Engineer: The target is a GDSL esterase/lipase from Panicum, possibly one domain of it: MAFAQYISNVTDGIVDGVRKLQDLGVGTVPVNLLPPLGCAPLNTRADNYARCEKDKITGVHNKHLTQKLRDDDSVLLLDLNAVFKGIVTPKTQKLFYHRHTPCCESIDENGFCGQVDGEGNLQYTLCDRPYTYFYWDSTNPTQAGWKAVMEQLEGPIREYLGI

The starting binder is a nanobody: DVQLVESGGGLVQPGGSLRLSCAASGRTISRHAMGWFRQAPGKEREFVVAITPGGRTQDAVSLEGRFTISRDNAKNTVYLQINSLRPEDTAVYYCASSVIVGGDYLDEEDRYLYWGQGTLVTVSS

Where do they meet?

Analyst: Numbering each chain sequentially, the binder's CDR3 lies along the target's Leu76 to Asp79, with Val101 pairing backbone to backbone with Leu77 and Asp79. CDR1 reaches the target's Arg70, Asp73 and Tyr160, and CDR2 its Glu159. All structures and outcomes here are computed, with no experiment behind them.

Engineer: True or false: Thr52Leu in CDR2 would cost the binder some binding.

Analyst: True, binding is predicted to drop. Thr52 only grazes the target's Glu159, yet with leucine no reliable pose emerges. A larger side chain without a hydroxyl may suit that acidic neighbor poorly.

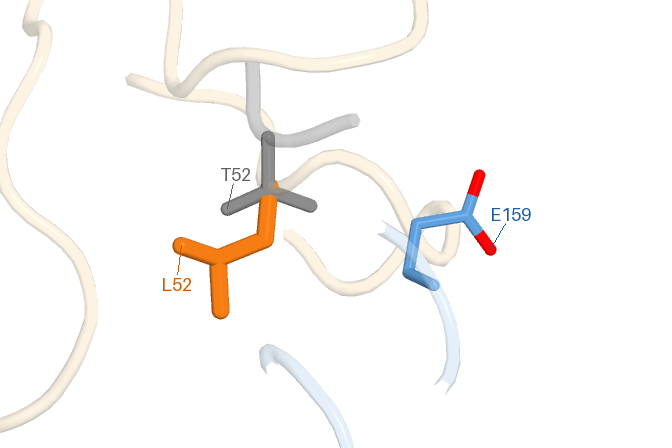
Thr52Leu beside Glu159, with the old side chain gray, the new one orange and target residues blue. Only one of the repeated predictions is pictured each time, with dashes for its possible hydrogen bonds; only those that persist from model to model count as bonds in the text.

Engineer: Is Val99Trp + Val101Asn in CDR3 expected to increase affinity?

Analyst: No, a decrease is expected, and the placement becomes uncertain. Val99 rests on the target's Arg70 and Leu77, and Val101 on its Leu76, Leu78 and Pro156. Tryptophan may be too bulky or asparagine too polar; the pair doesn't separate them.

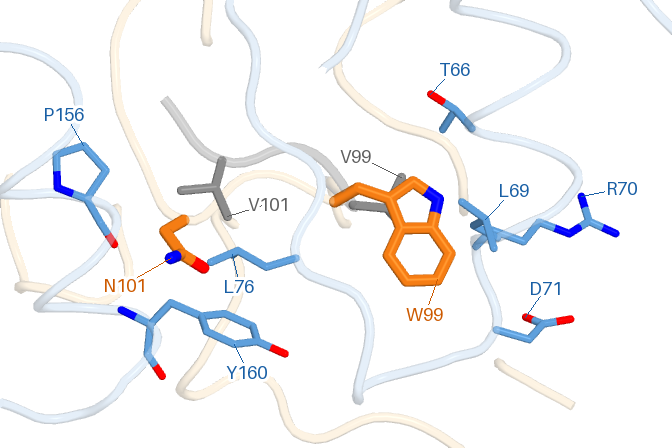
Val99Trp + Val101Asn laid onto the earlier pose, near target Arg70, Leu76 and Pro156.

Engineer: After Ile100Leu in CDR3, does the binder attach better?

Analyst: Yes, it is predicted to attach better. Leucine keeps the contacts with the target's Leu33 and Asp79 and trades Thr66 for Leu77. The binder's Val101 also reaches Ile157, although its Pro53 eases off Glu159. Branching farther from the backbone probably fits this hydrophobic patch better. This becomes the best design so far.

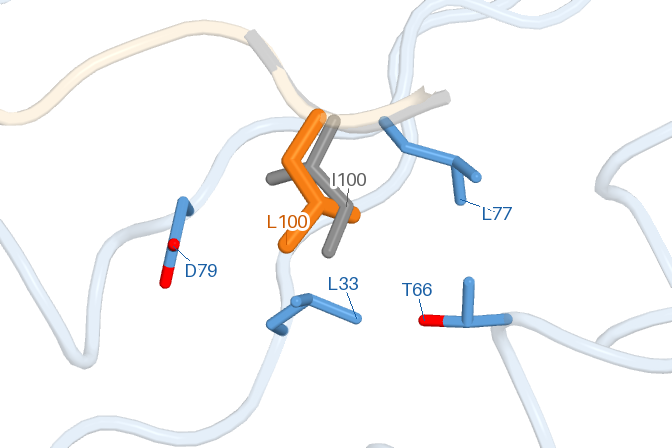
Ile100Leu among target Leu33, Thr66, Leu77 and Asp79.

Engineer: In the model, does Val101Ala + Gly103Pro in CDR3 tighten or loosen the complex?

Analyst: It loosens the modelled complex. Val101 touches the target's Leu76, Leu78, Pro156, Ile157 and Tyr160, whereas alanine retains only Leu76 and the backbone pairing. Proline settles against the target's Ala82 and Val83, which glycine merely brushes. Lost hydrophobic packing is a plausible cause, though proline may also strain the loop.

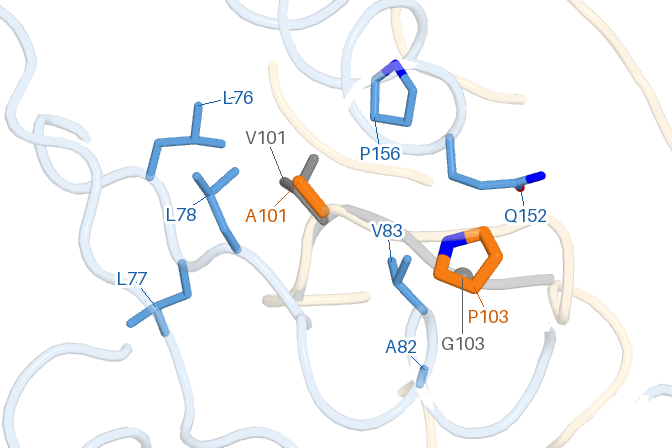
Val101Ala + Gly103Pro with target Leu76, Leu78, Ala82, Val83 and Pro156.

Engineer: Is Gly54Tyr in CDR2 predicted to improve on the best design so far?

Analyst: No, it is a predicted step backward. Tyrosine leans on the target's Glu159, which glycine hardly reaches, but the binder's Val101 loses Tyr160. The new contact at the edge may come at the expense of the center.

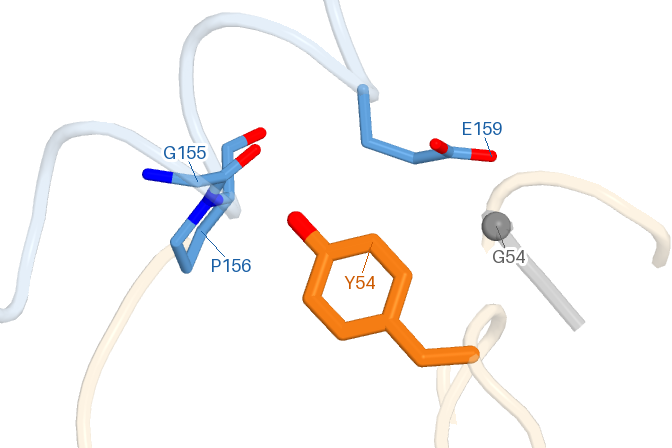
Gly54Tyr near target Gly155, Pro156 and Glu159.

Engineer: Is Arg31Ser + Pro53Leu, in CDR1 and CDR2, a poorer binder than the best design so far?

Analyst: Yes, it is predicted to be poorer. Both original residues make only glancing contact, while serine meets the target's Tyr160 and leucine its Glu159. The binder's Tyr105 gains hydrogen bonds too, but its Val101 loses Ile157 and Tyr160, which may matter more.

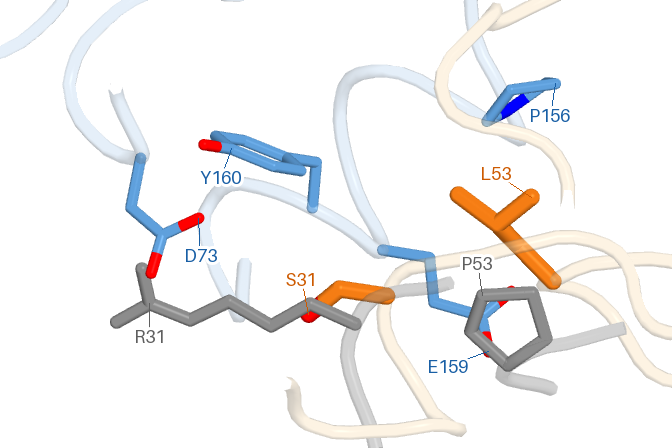
Arg31Ser + Pro53Leu with target Asp73, Glu159 and Tyr160.

Engineer: True or false: Tyr105Glu in CDR3 would cost some binding.

Analyst: False, predicted binding stays about level. Tyrosine lies against the target's Gly86 and Lys91. Glutamate gives up Gly86 but adds a salt bridge to Lys91, and the two changes may cancel. The substitution isn't kept.

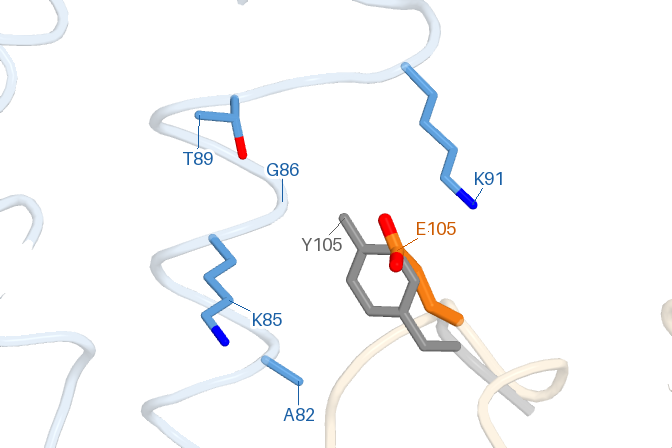
Tyr105Glu near target Gly86 and Lys91.

Engineer: Is Arg31Lys + Val101Ala expected to increase affinity?

Analyst: No, a large decrease is expected, with no dependable pose. Lysine preserves the charge near the target's Asp73, while alanine shrinks the side chain amid its Leu76, Leu78 and Pro156. Alanine does hold a pose alongside Pro103, so it may not explain the whole drop.

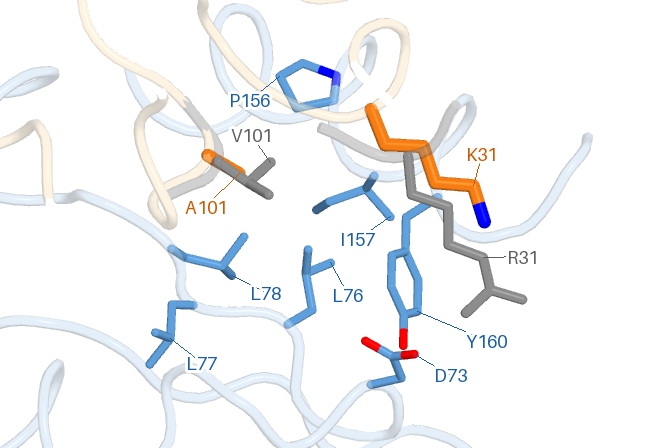
Arg31Lys + Val101Ala with target Asp73, Leu76, Leu78, Pro156 and Tyr160.

Engineer: After Val101Lys + Tyr114Trp in CDR3, does the binder attach better?

Analyst: No, it is predicted to attach far less well, and again has no trustworthy pose. Lysine would put a charge in valine's hydrophobic pocket. Tryptophan removes a tyrosine that lies on the target's Arg70 and hydrogen-bonds to its Asp71. Burying a charge seems the likelier problem, but neither substitution is isolated.

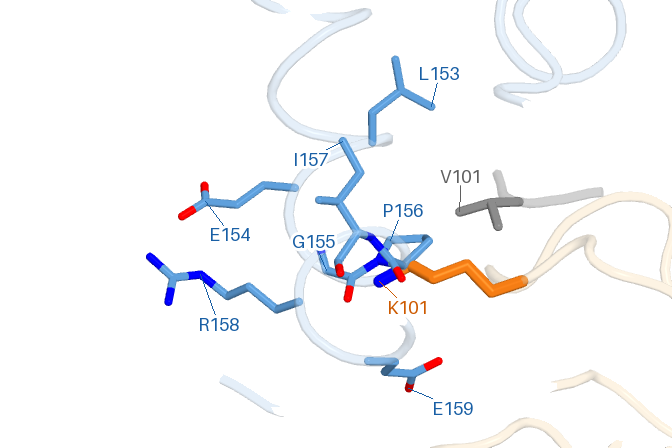
Val101Lys laid onto the earlier pose, near target Leu153, Pro156 and Ile157.

Engineer: Does Arg27Leu + Val99Ile, in CDR1 and CDR3, tighten or loosen the modelled complex?

Analyst: It loosens it. Isoleucine extends valine's contact with the target's Arg70 to Thr66 and Leu77. Arg27 lightly touches the target's Arg70 and Asp73, whereas leucine makes no lasting contact. Losing a positive charge near that aspartate could hurt, as could crowding at position 99.

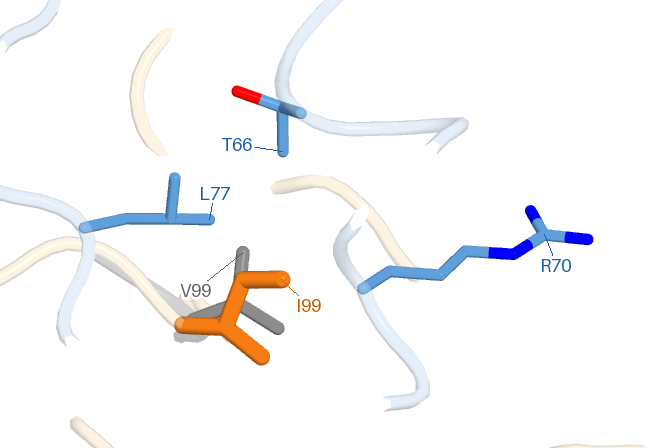
Val99Ile against target Thr66, Arg70 and Leu77.

Engineer: Is Pro53Leu by itself predicted to improve on the best design so far?

Analyst: No, the prediction is roughly equal, so proline stays. Leucine swaps a faint contact with the target's Glu159 for packing on Tyr160, while the binder's Val101 loses Ile157. This suggests that the earlier loss with Arg31Ser + Pro53Leu comes from the serine or the combination.

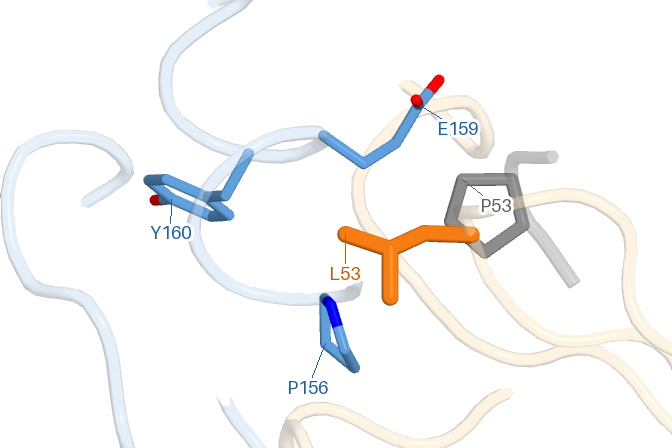
Pro53Leu near target Pro156, Glu159 and Tyr160.

Engineer: Is the CDR3 variant Leu113Gln a poorer binder than the best design so far?

Analyst: No, it is predicted to be a far better binder. Leucine contacts only the target's Arg70. Glutamine keeps that, adds Thr66, and hydrogen-bonds to Arg70 through its own backbone, while the binder's Pro53 returns to Glu159. A polar side chain probably suits this polar surface and lets the backbone settle. The substitution is carried forward.

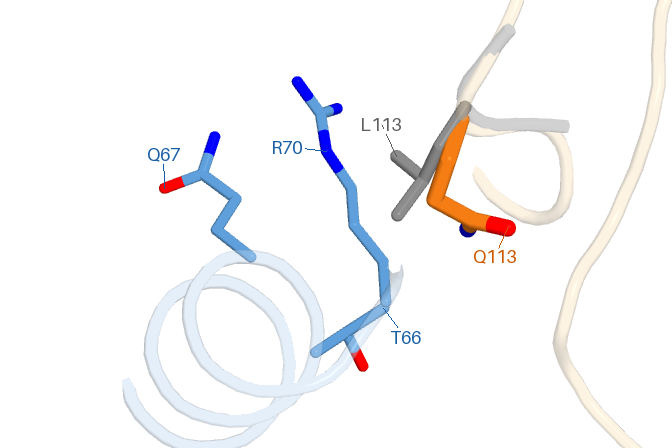
Leu113Gln with target Thr66, Gln67 and Arg70.

Engineer: True or false: Tyr105Asn + Leu106Phe in CDR3 would cost some binding.

Analyst: False, it is predicted to gain binding, and both substitutions are kept. The local contacts don't explain why. Tyrosine touches the target's Ala82, Lys85, Gly86 and Lys91, while asparagine only skims Ala82 and Lys91, and neither residue at 106 makes steady contact. Elsewhere, the binder's Arg27 gains a salt bridge to Asp71 and its Arg111 loses one to Asp79. The loop's shape may change, but neither substitution can be credited alone.

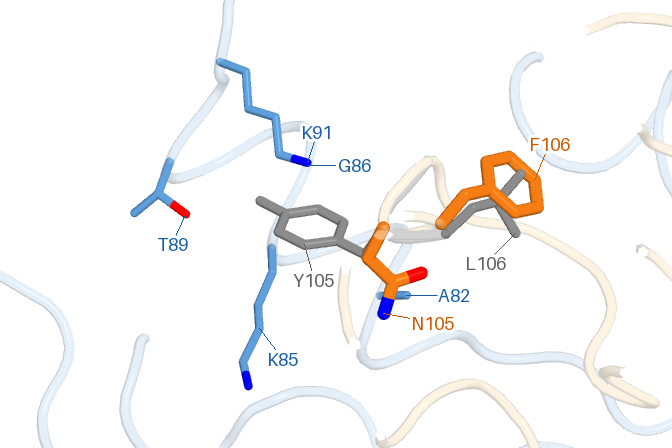
Tyr105Asn + Leu106Phe near target Ala82, Lys85, Gly86 and Lys91.

Engineer: Is Asp107Tyr in CDR3 expected to increase affinity?

Analyst: No, little change is expected, so aspartate stays. Its salt bridge to the target's Lys91 gives way to a hydrogen bond and packing with the same lysine, and the binder's Arg111 regains Asp79. It looks like an even exchange.

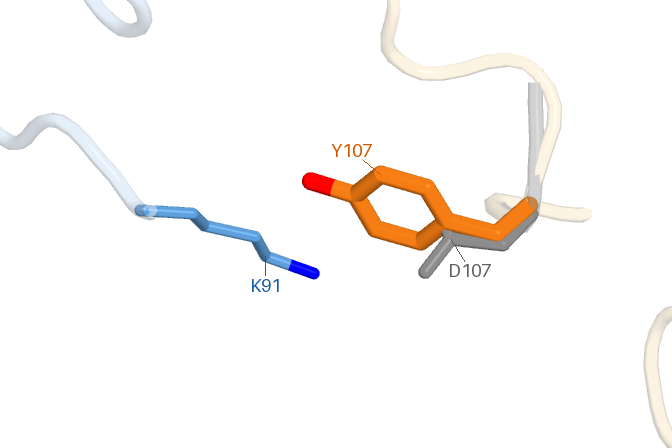
Asp107Tyr beside target Lys91.

Engineer: After Tyr114Lys in CDR3, does the binder attach better?

Analyst: No, it is predicted to attach about as before, and tyrosine stays. Lysine loses the contacts with the target's Arg70 and Asp71 and brings a like charge near Arg70. The binder's Arg27 rearranges its bonds and its Gly54 gains a backbone hydrogen bond to Glu159. Those shifts may compensate, or the tyrosine may simply contribute little.

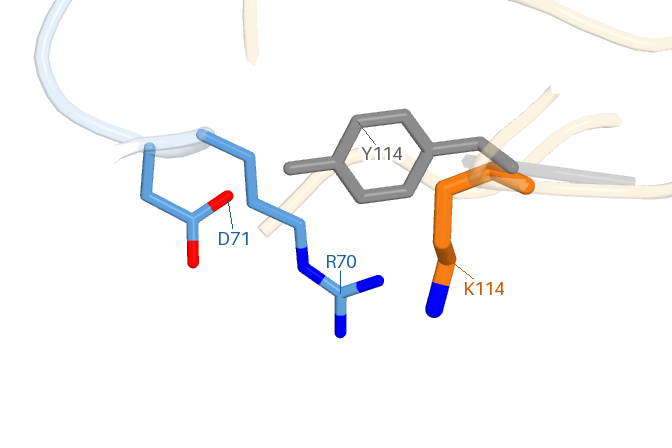
Tyr114Lys near target Arg70 and Asp71.

Engineer: Which design is best overall?

Analyst: The one carrying Ile100Leu + Tyr105Asn + Leu106Phe + Leu113Gln, predicted to be far better than the start, with a confidently modelled interface: DVQLVESGGGLVQPGGSLRLSCAASGRTISRHAMGWFRQAPGKEREFVVAITPGGRTQDAVSLEGRFTISRDNAKNTVYLQINSLRPEDTAVYYCASSVLVGGDNFDEEDRYQYWGQGTLVTVSS

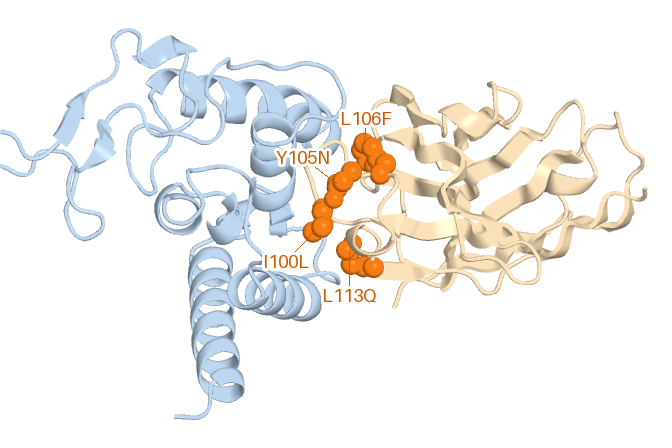
The final complex, with the target pale blue, the binder pale orange and side chains that differ from the start as orange spheres.

Engineer: What does this target want from a binder?

Analyst: The predictions favor a hydrophobic CDR3 center paired with the target's backbone at Leu77 and Asp79. Leucine at 100 covers the target's Leu33 and Leu77, and valine at 101 fits among its Leu76, Leu78, Pro156, Ile157 and Tyr160. Around that center they favor polar partners: glutamine at 113 against the target's Thr66 and Arg70, arginines at 27 and 31 toward its Asp71 and Asp73, and threonine at 52 beside its Glu159. Asparagine at 105 with phenylalanine at 106 is favored as a pair, while positions 53, 107 and 114 tolerate the single swaps tried.

They argue against leucine at 52, tyrosine at 54, and smaller, polar or charged replacements at 101. Enlarging Val99 or replacing either CDR1 arginine also looks risky, though the evidence for these and for 101 comes only from paired substitutions. Extra contacts at the edge aren't favored when they loosen the packing around Val101.